A minibinder against ureidoglycolate hydrolase

The surface this binder covered was mostly the target's C-terminal strand and the loop after it, along with the N-terminus and a few nearby charged side chains. It offered a hydrophobic centre, exposed backbone and a largely acidic rim. The target was ureidoglycolate hydrolase from an unclassified Polynucleobacter, and the binder was a helical protein of 83 residues.

Target sequence: MIESQIKARSITRDDFSPFGELLMCEGAVTYACNQGRATRYHDLLKNIDVSEGVGRVGLSIYKSTPSSIPFKIEAMERHPLGTQAFIPMTMDPESRYLVAVAPAGEFDKNKILAFIVNGQIGVNYKKGVWHLPIVALDTDMDFLAVDRIGVGINCDETCFFPGELIIK

Starting binder: SFTEEEKKELFRKLEEWRKEHEKHPDWKKIINARYEIYHKGIKTDEQAEKYLDENNFSEEVKDILREFFKLQMTLEAIIEEEE

Co-folded model of the target and the binder:
Amino acid sequence: MIESQIKARSITRDDFSPFGELLMCEGAVTYACNQGRATRYHDLLKNIDVSEGVGRVGLSIYKSTPSSIPFKIEAMERHPLGTQAFIPMTMDPESRYLVAVAPAGEFDKNKILAFIVNGQIGVNYKKGVWHLPIVALDTDMDFLAVDRIGVGINCDETCFFPGELIIK
Amino acid sequence: SFTEEEKKELFRKLEEWRKEHEKHPDWKKIINARYEIYHKGIKTDEQAEKYLDENNFSEEVKDILREFFKLQMTLEAIIEEEE
């Protein structure tokens, strides 16, 4: 038995809430703006926090080539000094990407949850939540990353033998 | 074919390798070499030794990576059997 096969599911706010927030228009408060020319989907991410120590908000672009399911996890990361958001730049409902997370604190591979995420939805990881580095599925994807720029150790990593943990 | 006991013993050894070496001063170098061994498709002891000799690692780091390689090949054999 390979104990570490993890089934991916569709992401929901309820399932993801222990790990972070979703940038997702569904269920948002909306306002008409600009004399009716726009609709504001208001306040989707409430907890961007990069303030630890001498930190500032940084905006970066991750240009990701695709992988496929089944996906062999090679590493997971955490960022203890700030939250980290990833926002698909095309907002394409036909694109997908893979998210996997585990609770903050000591890494526990038995608590990993995996999600297939529609390309119209972004994620914002809480400080210290273990997460899979961004994995586009099927096609190239570009992501806006919003995270901390500052001094201090801000990336812890745990590594796996390829094949030890598989998302399917 | 692999018994359930052999599979459990392998996974115990994978965890042991990680926990034993993750505090090594050269851990980042070990991690990078591990990714490289896997992604270059190194599959034989001869290929692995050539890689290790070409990259000027200490003998201690080479031994850690030899352990990785042996464990990785066993894991891949199990995966291929189970498909």

All structures and effects on binding described here were computed, not measured.

In the starting model, binder residues L14, W17, F68, L71, Q72 and L75, from helices 1 and 4, surrounded target F161, while helix 2 reached target K72, E74 and C159. Each round made one or two changes to the parent, meaning the best design up to that point.

1. Under L14K+Q72I, predicted affinity fell sharply. In the parent, L14 on helix 1 lay against target F161 and E164, while Q72 on helix 4 touched target F161 and hydrogen-bonded to the backbone of target P162. The variant could not be placed reliably on the target. Burying a lysine and removing a hydrogen bond were both plausible costs, but this round could not separate them.

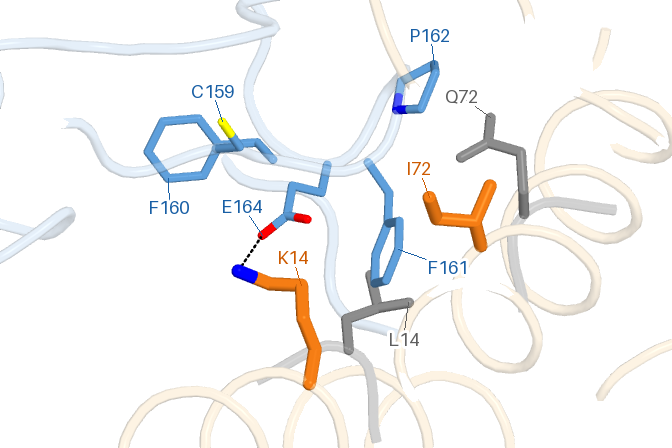
L14K+Q72I near target C159 to P162 and E164, with old side chains in gray, new ones in orange and target residues in blue. The close-ups each come from a single predicted structure, whose polar contacts are dashed; some don't hold up in repeat predictions, and the text doesn't count them.

2. Compared with the parent, the binder carrying Y38R+F68Y showed a large loss of predicted affinity. Y38 on helix 2 had hydrogen-bonded to target K72 and rested on target P162, and F68 on helix 4 had met target F161. No dependable binding mode emerged. An arginine facing a lysine may have been repelled, or the added hydroxyl may have suited the hydrophobic cluster poorly.

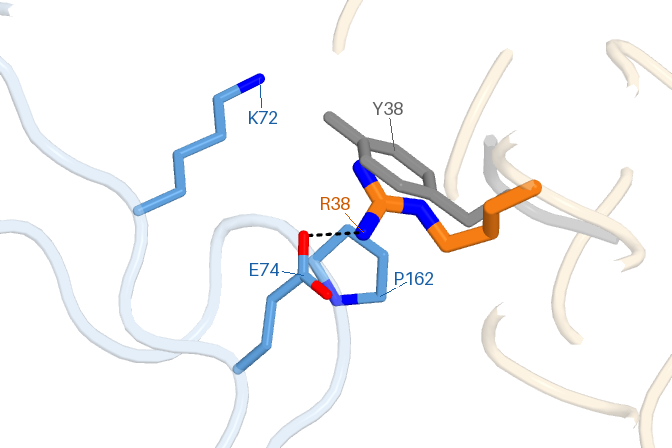
Y38R with target K72, E74 and P162.

3. For Q72Y, computed affinity was far lower than the parent's. The model found no convincing arrangement for the complex, so changing this position alone was enough to unsettle it. A rigid aromatic ring probably could not fit beside target F161 and reproduce glutamine's bond to the backbone of target P162.

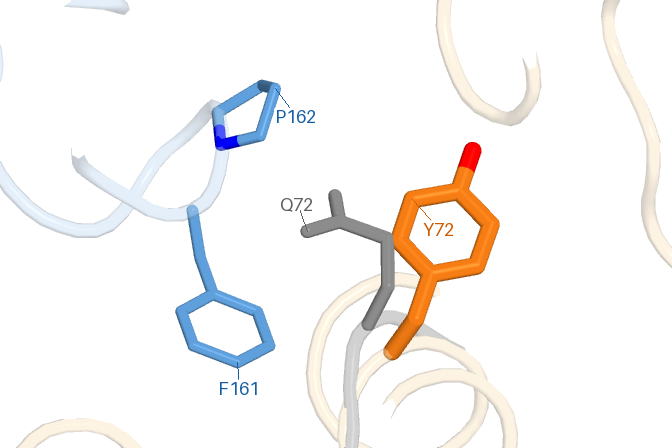
Q72Y laid onto the parent's pose, beside target F161 and P162.

4. With Q72R, expected affinity went down steeply. The binder's placement was again uncertain, leaving no new contacts to interpret. Arginine can donate hydrogen bonds as glutamine does, but its length and charge may have been hard to accommodate against target F161.

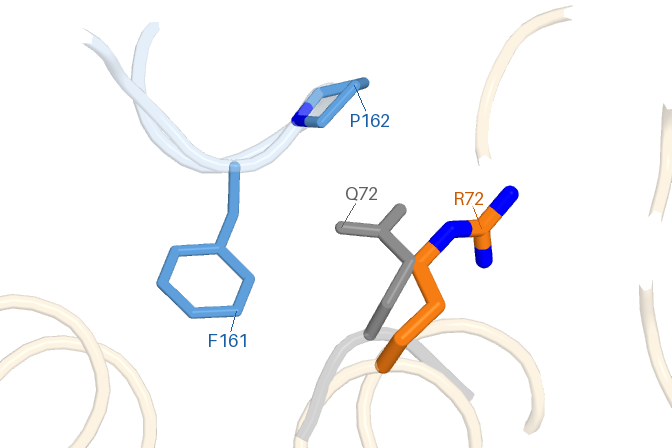
Q72R overlaid on the parent's pose, with target F161 and P162.

5. Relative to the parent, Q72M brought a large drop in modelled affinity, again without a trustworthy pose. Methionine is flexible and close to glutamine in size, but has no amide to offer the backbone of target P162. Taken together, the changes at position 72 suggested that it needed both a modest size and a well-placed hydrogen-bond donor.

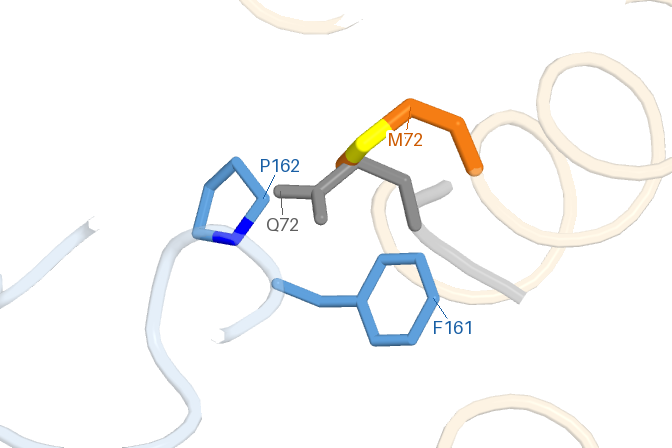
Q72M next to target F161 and P162.

6. Variant E4R had about the same predicted affinity as the parent. Neither side chain at this early helix 1 position made a lasting contact with the target, which probably explained why reversing the charge mattered so little. The starting design remained the parent.

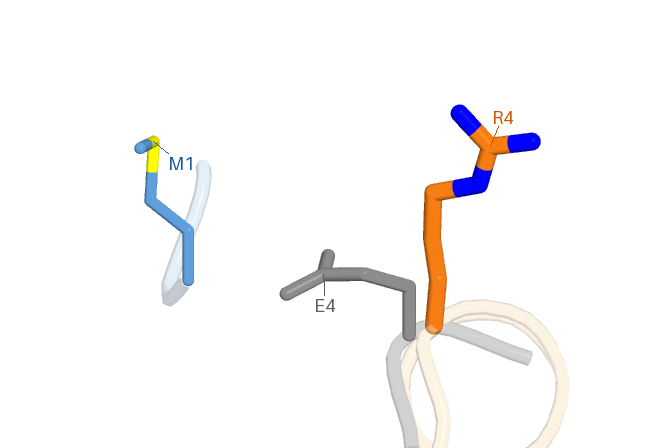
E4R with target M1.

7. Under E15D, predicted affinity went up. This helix 1 residue formed a salt bridge with target K109 and sat near the like charge of target E164, both before and after. The new contacts appeared elsewhere: binder W17 and W27 met target C159, and W27 hydrogen-bonded to the backbone of target E157. The shorter acid may have let the binder settle against that strand while keeping the salt bridge. E15D was carried forward.

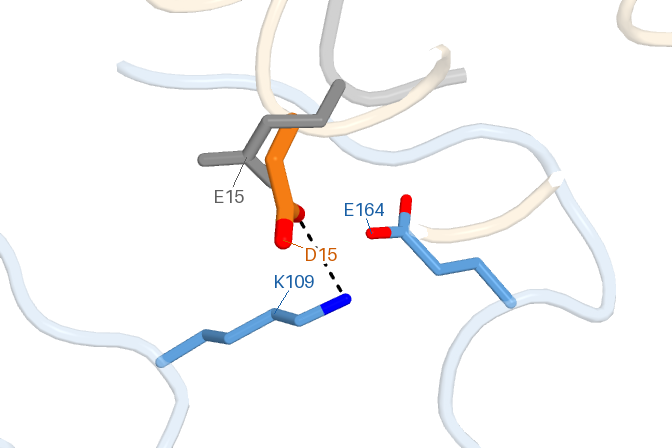
E15D with target K109 and E164.

8. Compared with the new parent, the binder carrying Y51W showed essentially no change in computed affinity. Position 51 lay on helix 3, away from the interface, and neither ring engaged the target. The change was not kept.

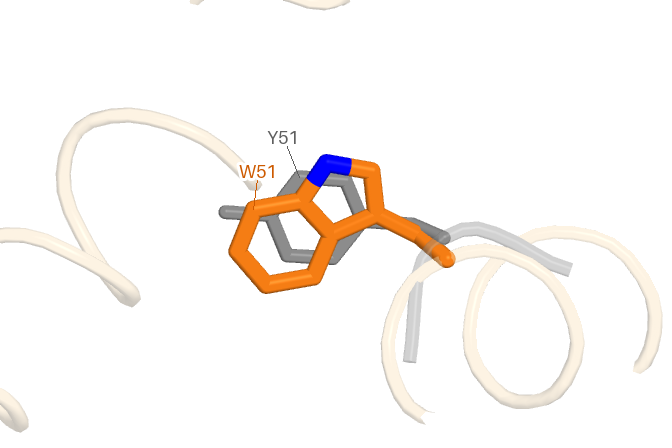
Y51W, with no target residue close enough to draw.

9. For R34M+Y35I, modelled affinity was higher than the parent's. On helix 2, M34 gave up arginine's hydrogen bond to the backbone of target E74 but stayed against target C159. I35 packed against target E74, which the tyrosine had only grazed in the parent. Binder K28 also gained contact with target E157 and binder F68 with target P162, while binder W17 left target C159. Smaller nonpolar side chains may have seated the helix better, though neither change could be credited alone. Both were kept.

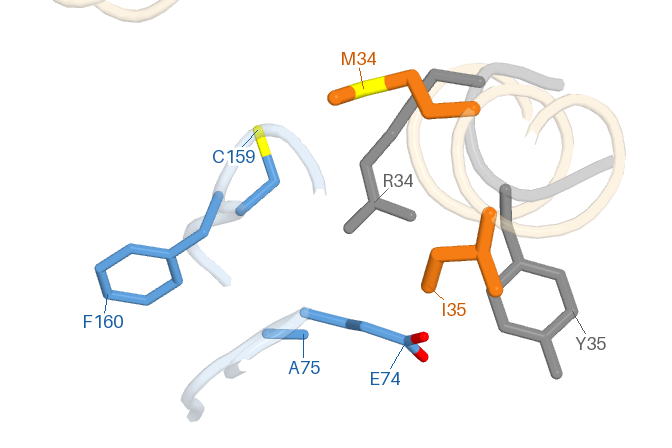
R34M+Y35I with target E74, A75, C159 and F160.

10. With F11L, expected affinity rose. On helix 1, phenylalanine had touched target I2 and E164, whereas leucine touched only I2. Binder L75 now reached target I2 too, and binder E82 lay against target M1 and hydrogen-bonded to the backbone of target I2. Removing the ring seemingly made room for the target's N-terminus to approach helix 4. F11L joined the parent.

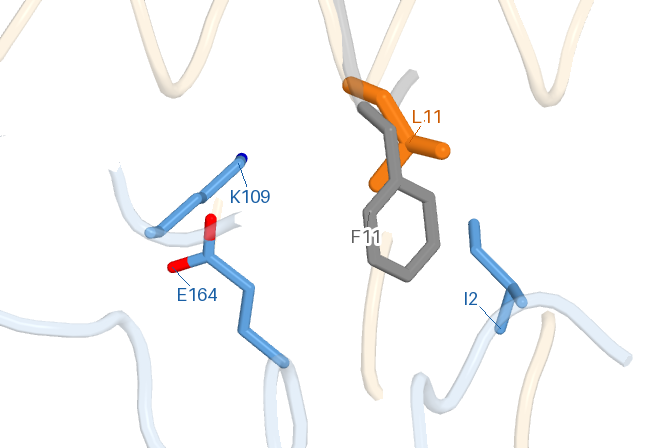
F11L with target I2, K109 and E164.

11. Against the parent, R18F showed a large loss of predicted affinity. R18 on helix 1, although close to the positive target K109, had formed a salt bridge with target E164, leaned on target C159 and hydrogen-bonded to its backbone. Phenylalanine contacted target C159, F160 and F161 but made neither polar interaction. The salt bridges from binder D15 to target K109 and from binder K19 to target E106 also disappeared, as did binder W27's bond to target E157. Extra hydrophobic contact apparently could not replace this network.

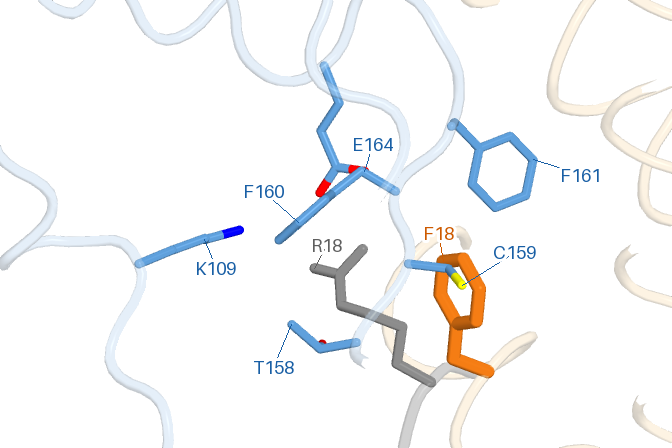
R18F with target K109, T158 to F161 and E164.

12. Variant I78M was similar to the parent in computed affinity. Both side chains reached target I2 from helix 4, although binder L75 lost its contact with that residue. The position seemed to tolerate either hydrophobic shape, and the parent kept its isoleucine.

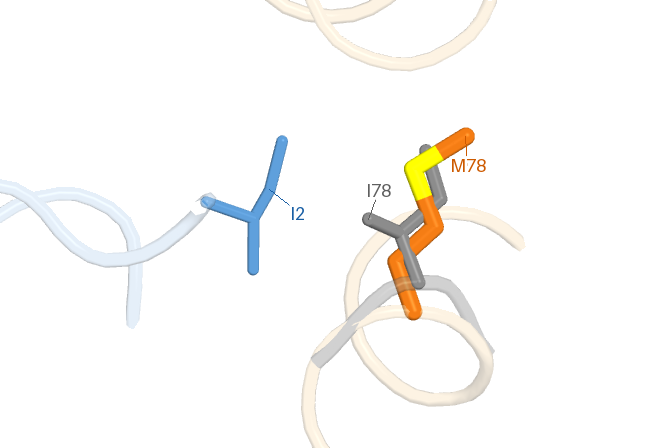
I78M beside target I2.

13. Under R18A, modelled affinity dropped steeply. Alanine made no persistent contact where arginine had held target C159 and E164, and binder Q72 no longer packed against target P162. Since a small side chain also fared badly, crowding alone was unlikely to explain the behaviour of position 18.

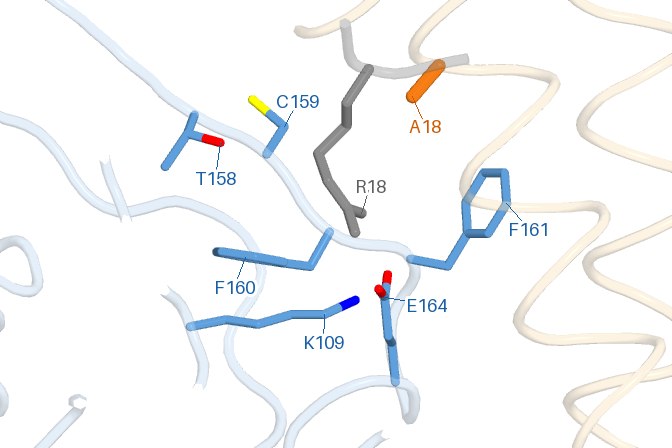
R18A with target K109, T158 to F161 and E164.

14. In comparison with the parent, the binder carrying R18Y was predicted to bind far more weakly. Tyrosine lay against target T158 and C159 and hydrogen-bonded to T158, while binder K28 lost touch with target E157. All three replacements of R18 lacked the salt bridge to target E164 and the bond to the backbone of target C159, making those losses the likeliest common cause.

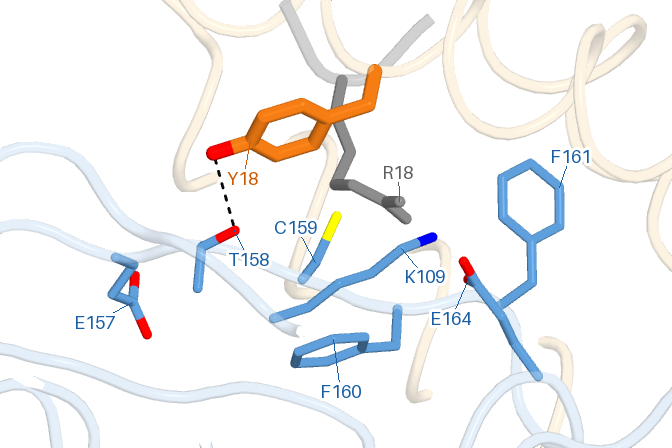
R18Y with target K109, E157 to F161 and E164.

15. For D15Y, expected affinity was lower than the parent's. Tyrosine gave up the salt bridge to target K109 and found no stable partner. A new salt bridge between binder K28 and target E157 apparently did not compensate. Together with round 7, this suggested that position 15 was best served by a short acid.

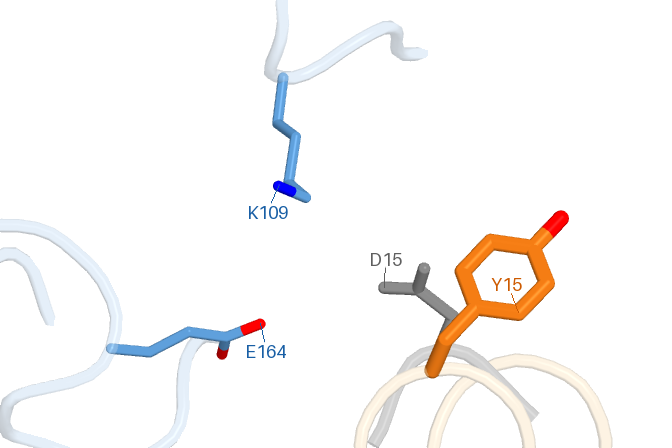
D15Y with target K109 and E164.

16. With K19A, predicted affinity held steady. Lysine on helix 1 had formed a salt bridge with target E106, and alanine put nothing in its place. That pair probably contributed little, as is common when charges can be satisfied equally well by water. The parent stayed as it was.

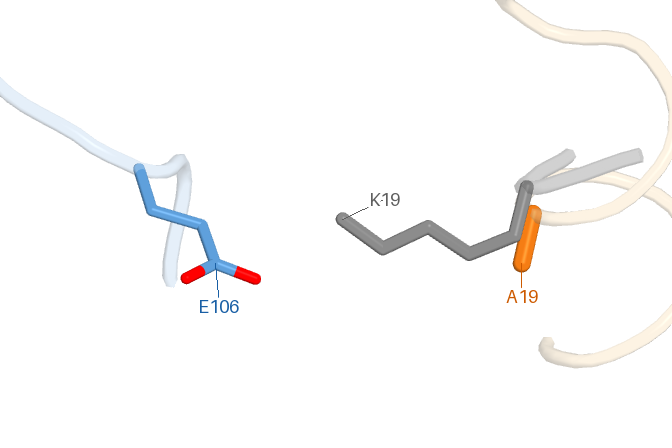
K19A with target E106.

The best design came from round 10 and carried F11L+E15D+R34M+Y35I. Its predicted affinity was far higher than the starting binder's, and its interface was modelled with confidence.

Final binder: SFTEEEKKELLRKLDEWRKEHEKHPDWKKIINAMIEIYHKGIKTDEQAEKYLDENNFSEEVKDILREFFKLQMTLEAIIEEEE

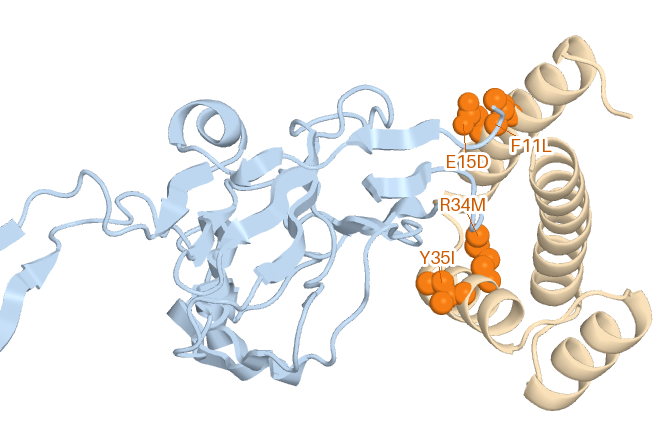
The whole final complex, with the target in pale blue, the binder in pale orange and the side chains of F11L+E15D+R34M+Y35I as orange spheres.

For this target, the predictions favored a hydrophobic pocket around target F161, built from binder L14, W17, F68, L71 and L75 and flanked by two polar anchors. One was an arginine at binder position 18, holding target E164 and the backbone of target C159. The other was a glutamine at binder position 72, holding the backbone of target P162. Every replacement tried at either anchor carried a large predicted cost. L14K, Y38R and F68Y also looked worth avoiding, although each was tested only as part of a pair.

Around that core, the predictions favored smaller side chains on the binder: aspartate at 15 facing target K109, leucine at 11 against target I2, and methionine at 34 together with isoleucine at 35, against target C159 and E74. Designs with aromatic rings at 11 or 15 did less well. Binder positions 4, 19, 51 and 78 each tolerated the one change tried, making them the likeliest places to vary without losing predicted affinity.